Interviewer: The target is a PRC-barrel domain-containing protein from Bacillota: MAKASDLRKDVIDIRTGRRLGELIDVEIDEKSGRITAIIVPGEGRWFGLWGGGPDIVIPWTKIVCIGPDCILVEIERPMPV

The starting binder is this nanobody, numbered sequentially along its chain: EVQLVESGGGLVQPGGSLRLSCAASRFTSSLRRMYWVRQAPGKGLEWVSEITAFFGTTKYPDSVKGRFTISRDNAKNTLYLQMNSLRPEDTAVYYCAAKKGVVVGEDPDDYDYRGQGTLVTVSS

A model of the two together, with the target as the first chain:
Amino acid sequence: MAKASDLRKDVIDIRTGRRLGELIDVEIDEKSGRITAIIVPGEGRWFGLWGGGPDIVIPWTKIVCIGPDCILVEIERPMPV
Amino acid sequence: EVQLVESGGGLVQPGGSLRLSCAASRFTSSLRRMYWVRQAPGKGLEWVSEITAFFGTTKYPDSVKGRFTISRDNAKNTLYLQMNSLRPEDTAVYYCAAKKGVVVGEDPDDYDYRGQGTLVTVSS
């Protein structure tokens, strides 16, 4: 398996085509050592300081493809809202 | 609920060093990025440092780069700020802060946490 740092790519939602951001961190299951989620920065109105929106956790199961330039995910639309 | 408690502040001479600590009541995997921010008398909040949970990626503004070092010890549920070569302009209340991650599509309850602060005074 490639190093976790090799995952620092743009994350794209295939459903909408939106760039969700660059992967900044991962979540690991300490027991198994497997990656359980990828983390992208949330879009806050604050300039990355505390008090902006939460970071977005995308479960590993949402990953469709890890390409050379980006990571494709499929995020279900929250409907009805 | 996560509580953050800072300690280690005090009076120090210019050129001196201090190490701030921030104890978390629950240092869980949901706490993703942690920060130090400060507020000098009569001024707004200034971001001082940040660190990510797993990668441990650190960032600093130019005002403290090379003098301050952020670190975290997940086993001890503690965040640190090592401050070296302190200057009078570093005088401020220093706050520990943390940000939870929220699973895409879910509503967060609370995701942004801050301690009560610890005072650092740099004066001869």

Designer: All structures and outcomes here come from computation, not from experiment.

Interviewer: The first mutation is K100->N in the binder's CDR3, where lysine shares a backbone hydrogen bond with target D55. Would the mutant bind more weakly than the starting design, or more strongly?

Designer: Probably neither; the predictions are roughly equal. Asparagine only grazes target P54 and D55, so that bond seems dispensable. The starting design remains the running best.

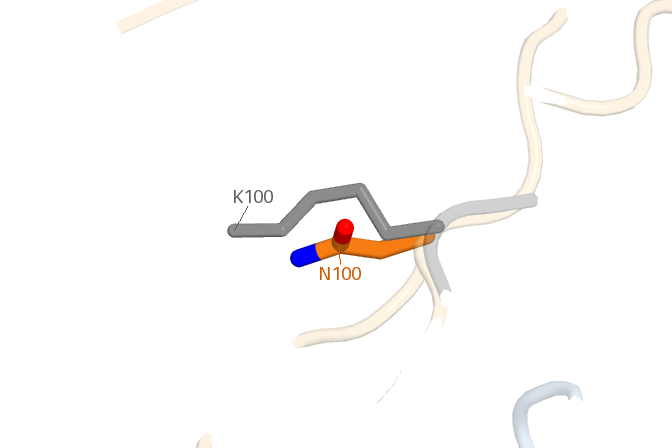
Close-up of K100->N, with the old side chain gray and the new one orange; target residues, blue in other close-ups, are too distant to appear. In every panel, a dashed line is a polar contact in that particular model; only those that persist from model to model count as bonds in the text.

Interviewer: In CDR2, T52 rests against target D25. How does T52->R alter recognition of the target?

Designer: Predicted recognition worsens, and the mutant cannot be placed reliably. Arginine might look suited to an aspartate, but it may be too long for the space threonine occupies.

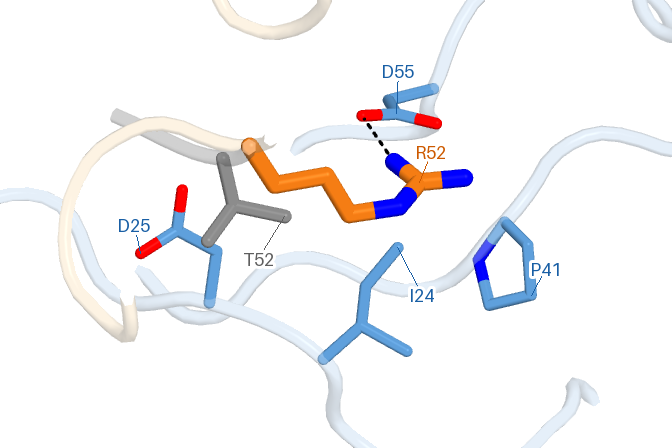
T52->R beside target I24, D25, P41 and D55.

Interviewer: F55 in CDR2 touches target A4, S5, R8 and L23 through V26, and makes a backbone hydrogen bond to D25. True or false: F55->P strengthens binding.

Designer: False; predicted binding gets weaker, with no trustworthy bound structure. Proline removes both the aromatic ring and the backbone NH, so lost packing and a disturbed loop could each contribute.

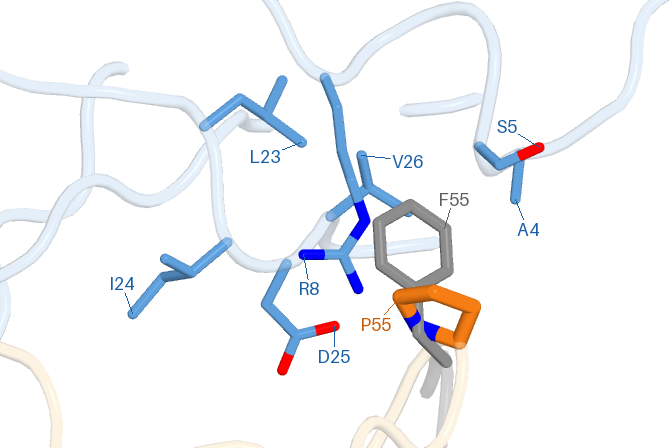
F55->P with target A4, S5, R8 and L23 through V26.

Interviewer: K99 in CDR3 hydrogen-bonds to the backbone of target G52 and G53 and leans on P54. Would K99->P outcompete the running best?

Designer: No, it is expected to lose. Proline just brushes target D55. Binder F54 gains contact with target A4, but binder V37, L45 and A97 all lose target W50. Without lysine's hydrogen bonds, that target loop may sit less securely against the nanobody.

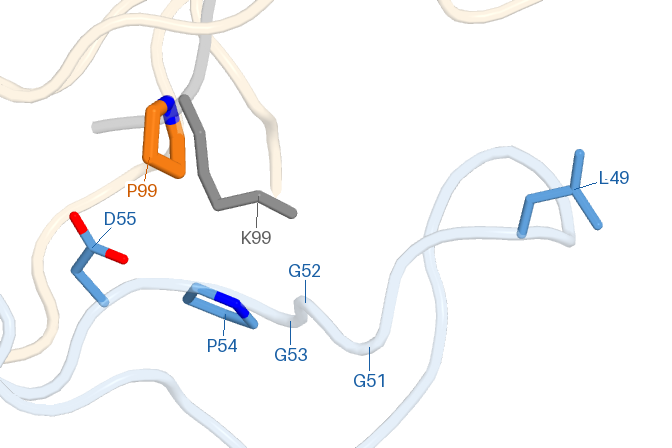
K99->P with target L49 and G51 through D55.

Interviewer: Back to binder F55, whose ring lies between the target's A4–S5 helix and I24–V26 strand. After F55->N, does the binder bind more or less avidly?

Designer: Less avidly, the prediction suggests. The new contacts are too uncertain to describe, but a small polar amide is presumably a poor substitute for a broad hydrophobic ring.

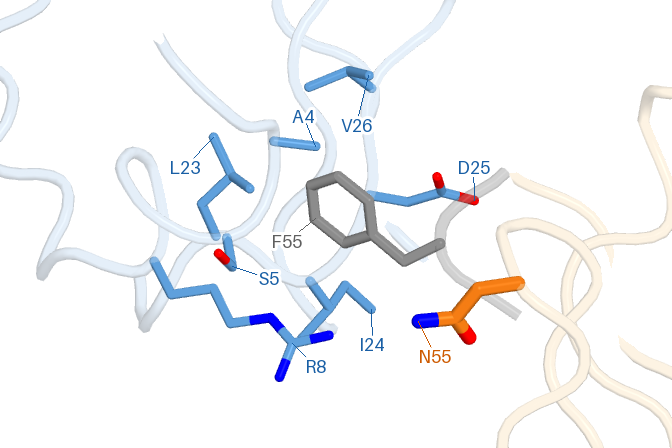
F55->N near target A4, S5, R8 and L23 through V26.

Interviewer: Would F55->G, removing the side chain from that same patch, compromise the binder's hold?

Designer: Yes, the predicted hold is far weaker, and no dependable arrangement emerges. Glycine offers no side-chain packing and makes a loop more flexible, which may explain why it fares even worse than proline or asparagine.

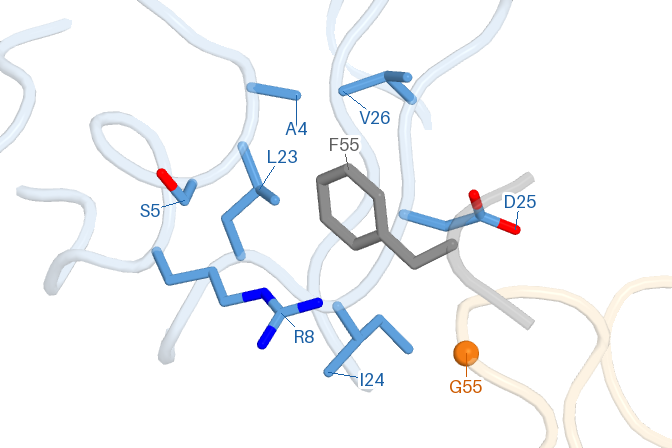
F55->G alongside target A4, S5, R8 and L23 through V26.

Interviewer: V103 in CDR3 sits against target V57 and P59. Would V103->T bind more weakly than the running best, or more strongly?

Designer: Probably neither; they are modelled as about equal. Threonine keeps target P59 but loses V57, and binder K100 loses its backbone bond to target D55. Threonine's valine-like shape may be enough here.

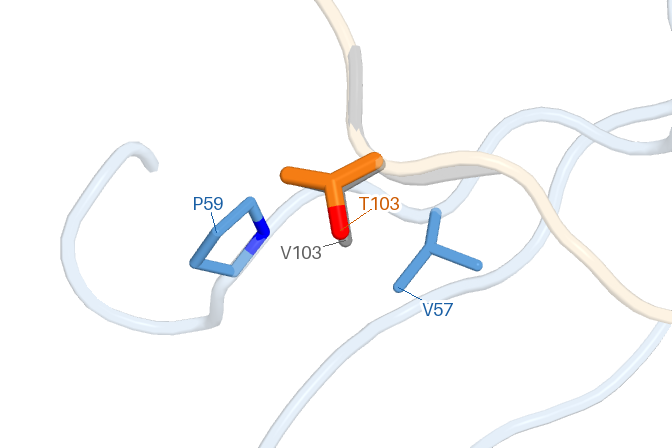
V103->T with target V57 and P59.

Interviewer: Y111 in CDR3 has no consistent contact with the target. How does Y111->L alter recognition?

Designer: Predicted recognition is unchanged. Leucine finds no lasting partner either, which probably explains the tolerance. Binder R32 loses its packing against target I39, and binder V104 against target I56, at no evident cost.

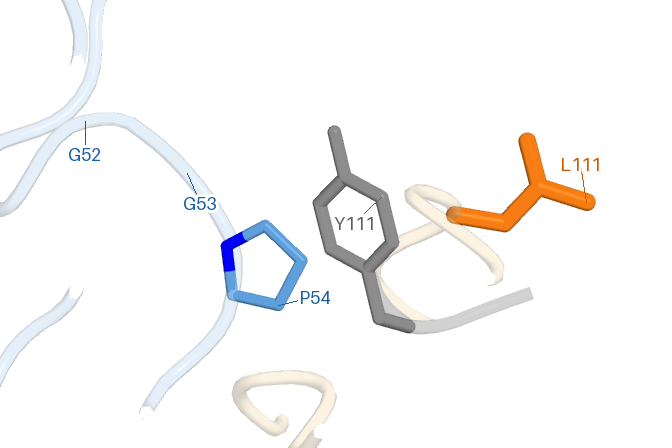
Y111->L near target G52, G53 and P54.

Interviewer: Binder T57, in CDR2, hydrogen-bonds to target R8. True or false: T57->W strengthens binding.

Designer: False; computed binding is essentially unchanged. Tryptophan covers target A4, R8, L23 and I24, and binder Y35 gains target W50. However, the hydrogen bond goes, binder F55 loses target R8 and I24, and binder R32 loses target I39. The new ring seems partly to take over surface that F55 already covers.

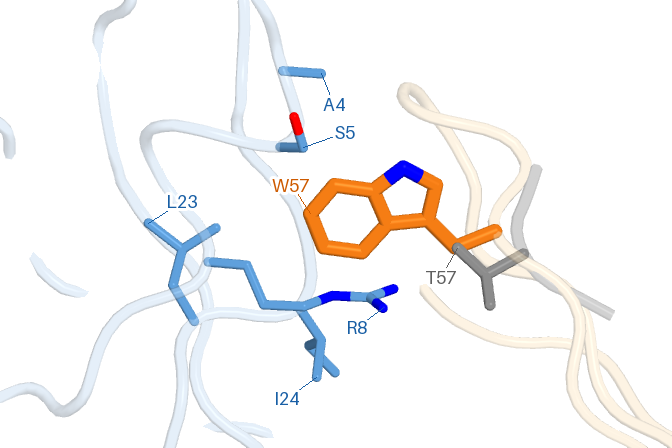
T57->W with target A4, S5, R8, L23 and I24.

Interviewer: G105 in CDR3 makes no lasting contact with the target. Would G105->D outcompete the running best, which is still the starting design?

Designer: Yes, it is predicted to. Aspartate forms a salt bridge with target K62 and hydrogen-bonds to the backbone of E76 and R77, lying against each. Binder Y35 gains target W50, and binder K99 bonds to the backbone of target G51. Binder R32 loses target E27 and I39, and binder V104 loses target I56, but the new polar anchor seems to outweigh that. G105->D is carried forward.

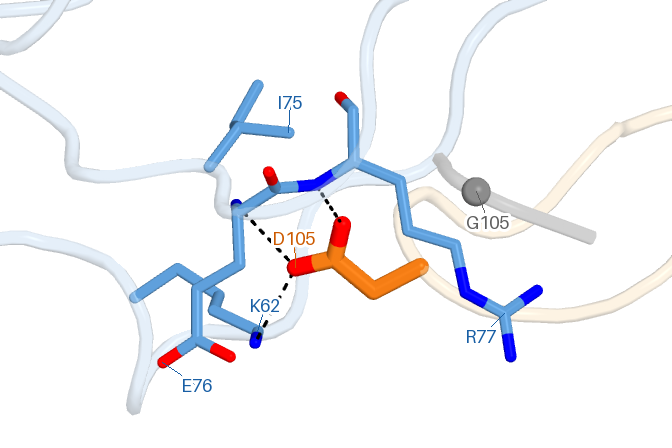
G105->D with target K62, I75, E76 and R77.

Interviewer: Binder V103 still touches target V57 and P59. After V103->I, is binding more or less avid?

Designer: Apparently neither; modelled binding looks unchanged. Isoleucine meets the same residues, so its extra carbon seems to find nothing useful. Valine stays.

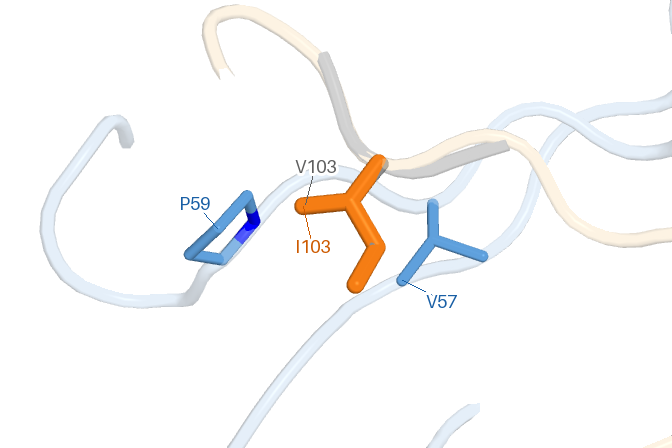
V103->I beside target V57 and P59.

Interviewer: E106 in CDR3 only skims target R77. Would E106->Y compromise the binder's hold?

Designer: Yes, the predicted hold weakens. Tyrosine also skims R77, and binder R32 even regains its salt bridge with target E27, so the contacts don't explain the result. Losing a negative charge near the arginine is one possibility.

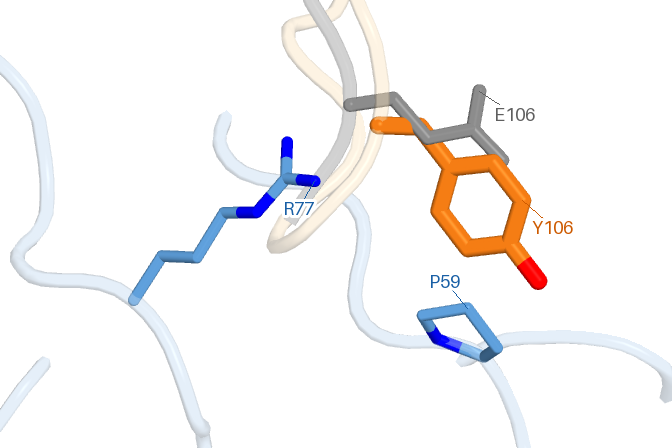
E106->Y near target P59 and R77.

Interviewer: A53 in CDR2 hydrogen-bonds through its backbone to target D25. Would A53->W bind more weakly than the running best, or more strongly?

Designer: Probably neither; the predictions are about level. The backbone bond persists, and tryptophan reaches target I28 without a clear benefit. An added contact need not improve a design.

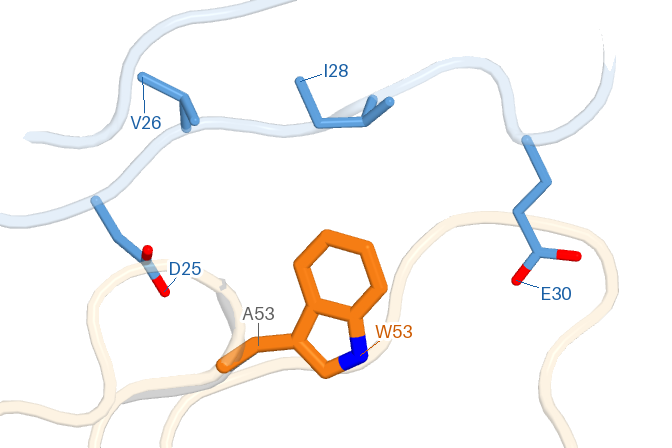
A53->W with target D25, V26, I28 and E30.

Interviewer: And how does A53->G, trimming that same binder residue beside target D25, alter recognition?

Designer: Modelled recognition is unchanged. Glycine keeps the bond to D25 too. Since very large and very small residues fare alike, this position probably contributes mainly through its backbone. Alanine stays.

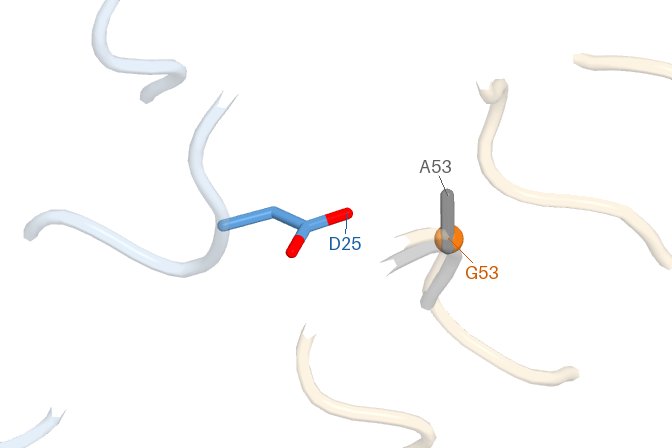
A53->G beside target D25.

Interviewer: V102 in CDR3 touches target P54 and pairs its backbone with those of target D55 and V57. True or false: V102->Y strengthens binding.

Designer: True, predicted binding improves. Tyrosine preserves those interactions and also reaches target P80. Binder D105 adds a backbone hydrogen bond to target R77, while binder V104 loses target M79. Aromatic rings sit well against prolines, and this one plausibly bridges two target loops. V102->Y joins G105->D in the running best.

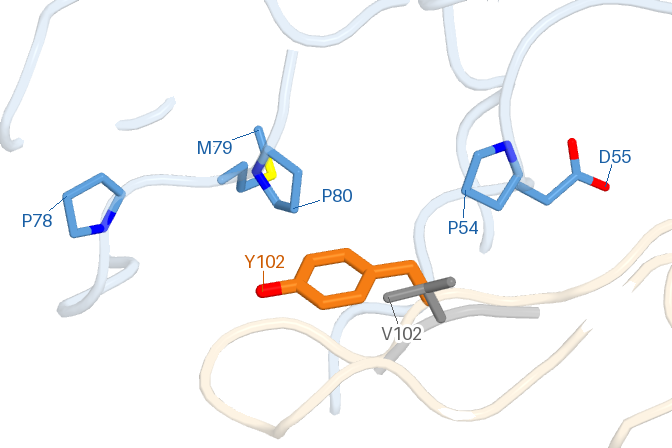
V102->Y with target P54, D55, P78, M79 and P80.

Interviewer: Binder D105 now has its salt bridge to target K62, contact with I75 and hydrogen bonds to E76 and R77, though it lies near E76's like charge. Would the reversal, D105->G, outcompete the running best?

Designer: No, it is predicted to lose by a wide margin. Glycine keeps none of those contacts, and binder V104 regaining target M79 does not compensate. The aspartate's network appears to be worth much more than any repulsion from E76.

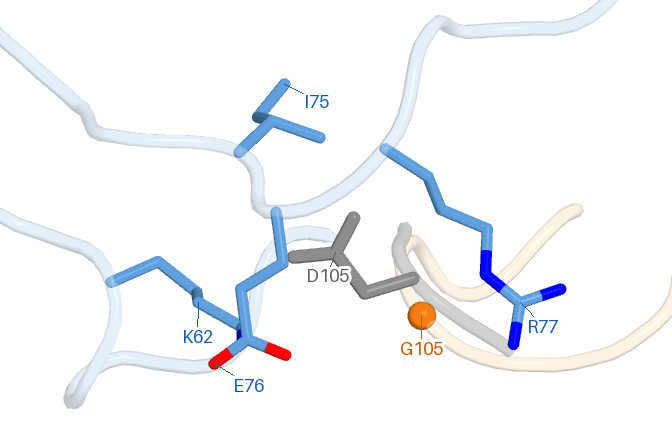
D105->G beside target K62, I75, E76 and R77.

Interviewer: R33 in CDR1 forms a salt bridge with target D55. After R33->V, does the binder bind more or less avidly?

Designer: Less avidly, by prediction. Valine makes only glancing contact with target I24, R45 and D55. Binder E50 gains a salt bridge to target R45, but binder K100 loses its backbone bond to target D55. The position likely needs arginine's reach and positive charge.

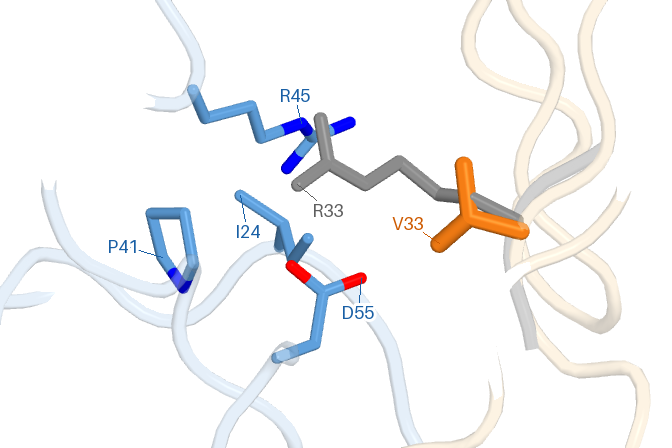
R33->V with target I24, P41, R45 and D55.

Interviewer: Binder T52 still lies against target D25. Would T52->S compromise the hold?

Designer: Yes, the hold is expected to loosen. Serine keeps the hydroxyl but lacks the methyl group, and scarcely reaches target I24 and D25. With arginine also doing worse, I infer a snug space that suits threonine's size.

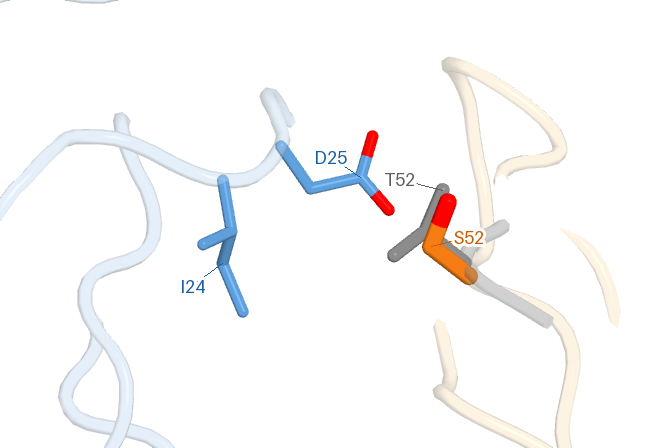
T52->S beside target I24 and D25.

Interviewer: In the running best, binder K99 hydrogen-bonds to the backbone of target G53. Would K99->Q bind more weakly or more strongly?

Designer: More strongly, according to the prediction. Glutamine settles against target P54 and D55 and hydrogen-bonds to the D55 backbone, while binder K100 loses its own bond there. Binder A97, V104 and Y111 gain contact with target F47, M79 and P54, respectively. Unlike proline, glutamine can donate a hydrogen bond, and it may fit this loop better than the longer lysine. K99->Q is kept.

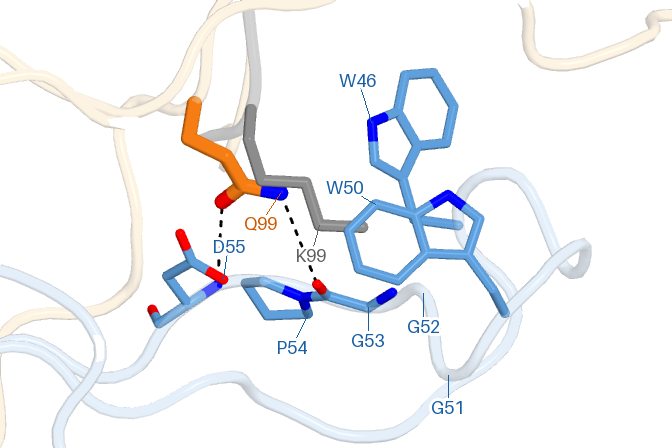
K99->Q with target W46 and W50 through D55.

Interviewer: Which design is best overall?

Designer: The one with K99->Q + V102->Y + G105->D, all in CDR3. It is predicted to be far better than the start, and its interface is modelled with confidence. Its sequence is: EVQLVESGGGLVQPGGSLRLSCAASRFTSSLRRMYWVRQAPGKGLEWVSEITAFFGTTKYPDSVKGRFTISRDNAKNTLYLQMNSLRPEDTAVYYCAAQKGYVVDEDPDDYDYRGQGTLVTVSS

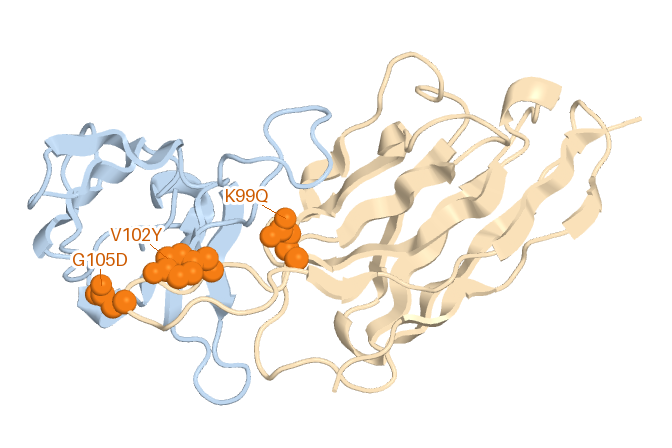
The whole final complex, with the target pale blue, the binder pale orange and the side chains of K99->Q + V102->Y + G105->D as orange spheres.

Interviewer: What does this target want from a binder?

Designer: The predictions favor a grip in two places. In the first, CDR2 offers backbone hydrogen bonds to target D25, with a closely fitting threonine at binder position 52 and a phenylalanine at 55 spanning the target's A4–S5 helix and I24–V26 strand. Nearby, CDR1 does better with arginine at 33, opposite target D55.

In the second, CDR3 pairs its backbone with target D55 and V57, and its side chains reach outward from there. The favored binder residues are glutamine at 99 to bond with the target's backbone, an aromatic tyrosine at 102 to meet target P54 and P80, and aspartate at 105 to engage target K62 and the backbone of E76 and R77. Glutamate is also preferred to tyrosine at binder position 106, for less clear reasons.

The predictions argue against stripping the ring from binder position 55, putting proline at 99, replacing threonine 52 with something smaller or much larger, and removing the charges at 33, 105 or 106. Binder positions 53, 57, 100, 103 and 111 tolerate the mutations tried, in the designs where they are tried, but gain nothing from them. What pays off in these models is extending CDR3's contacts while keeping its pairing with the target strand and the CDR2 anchor intact.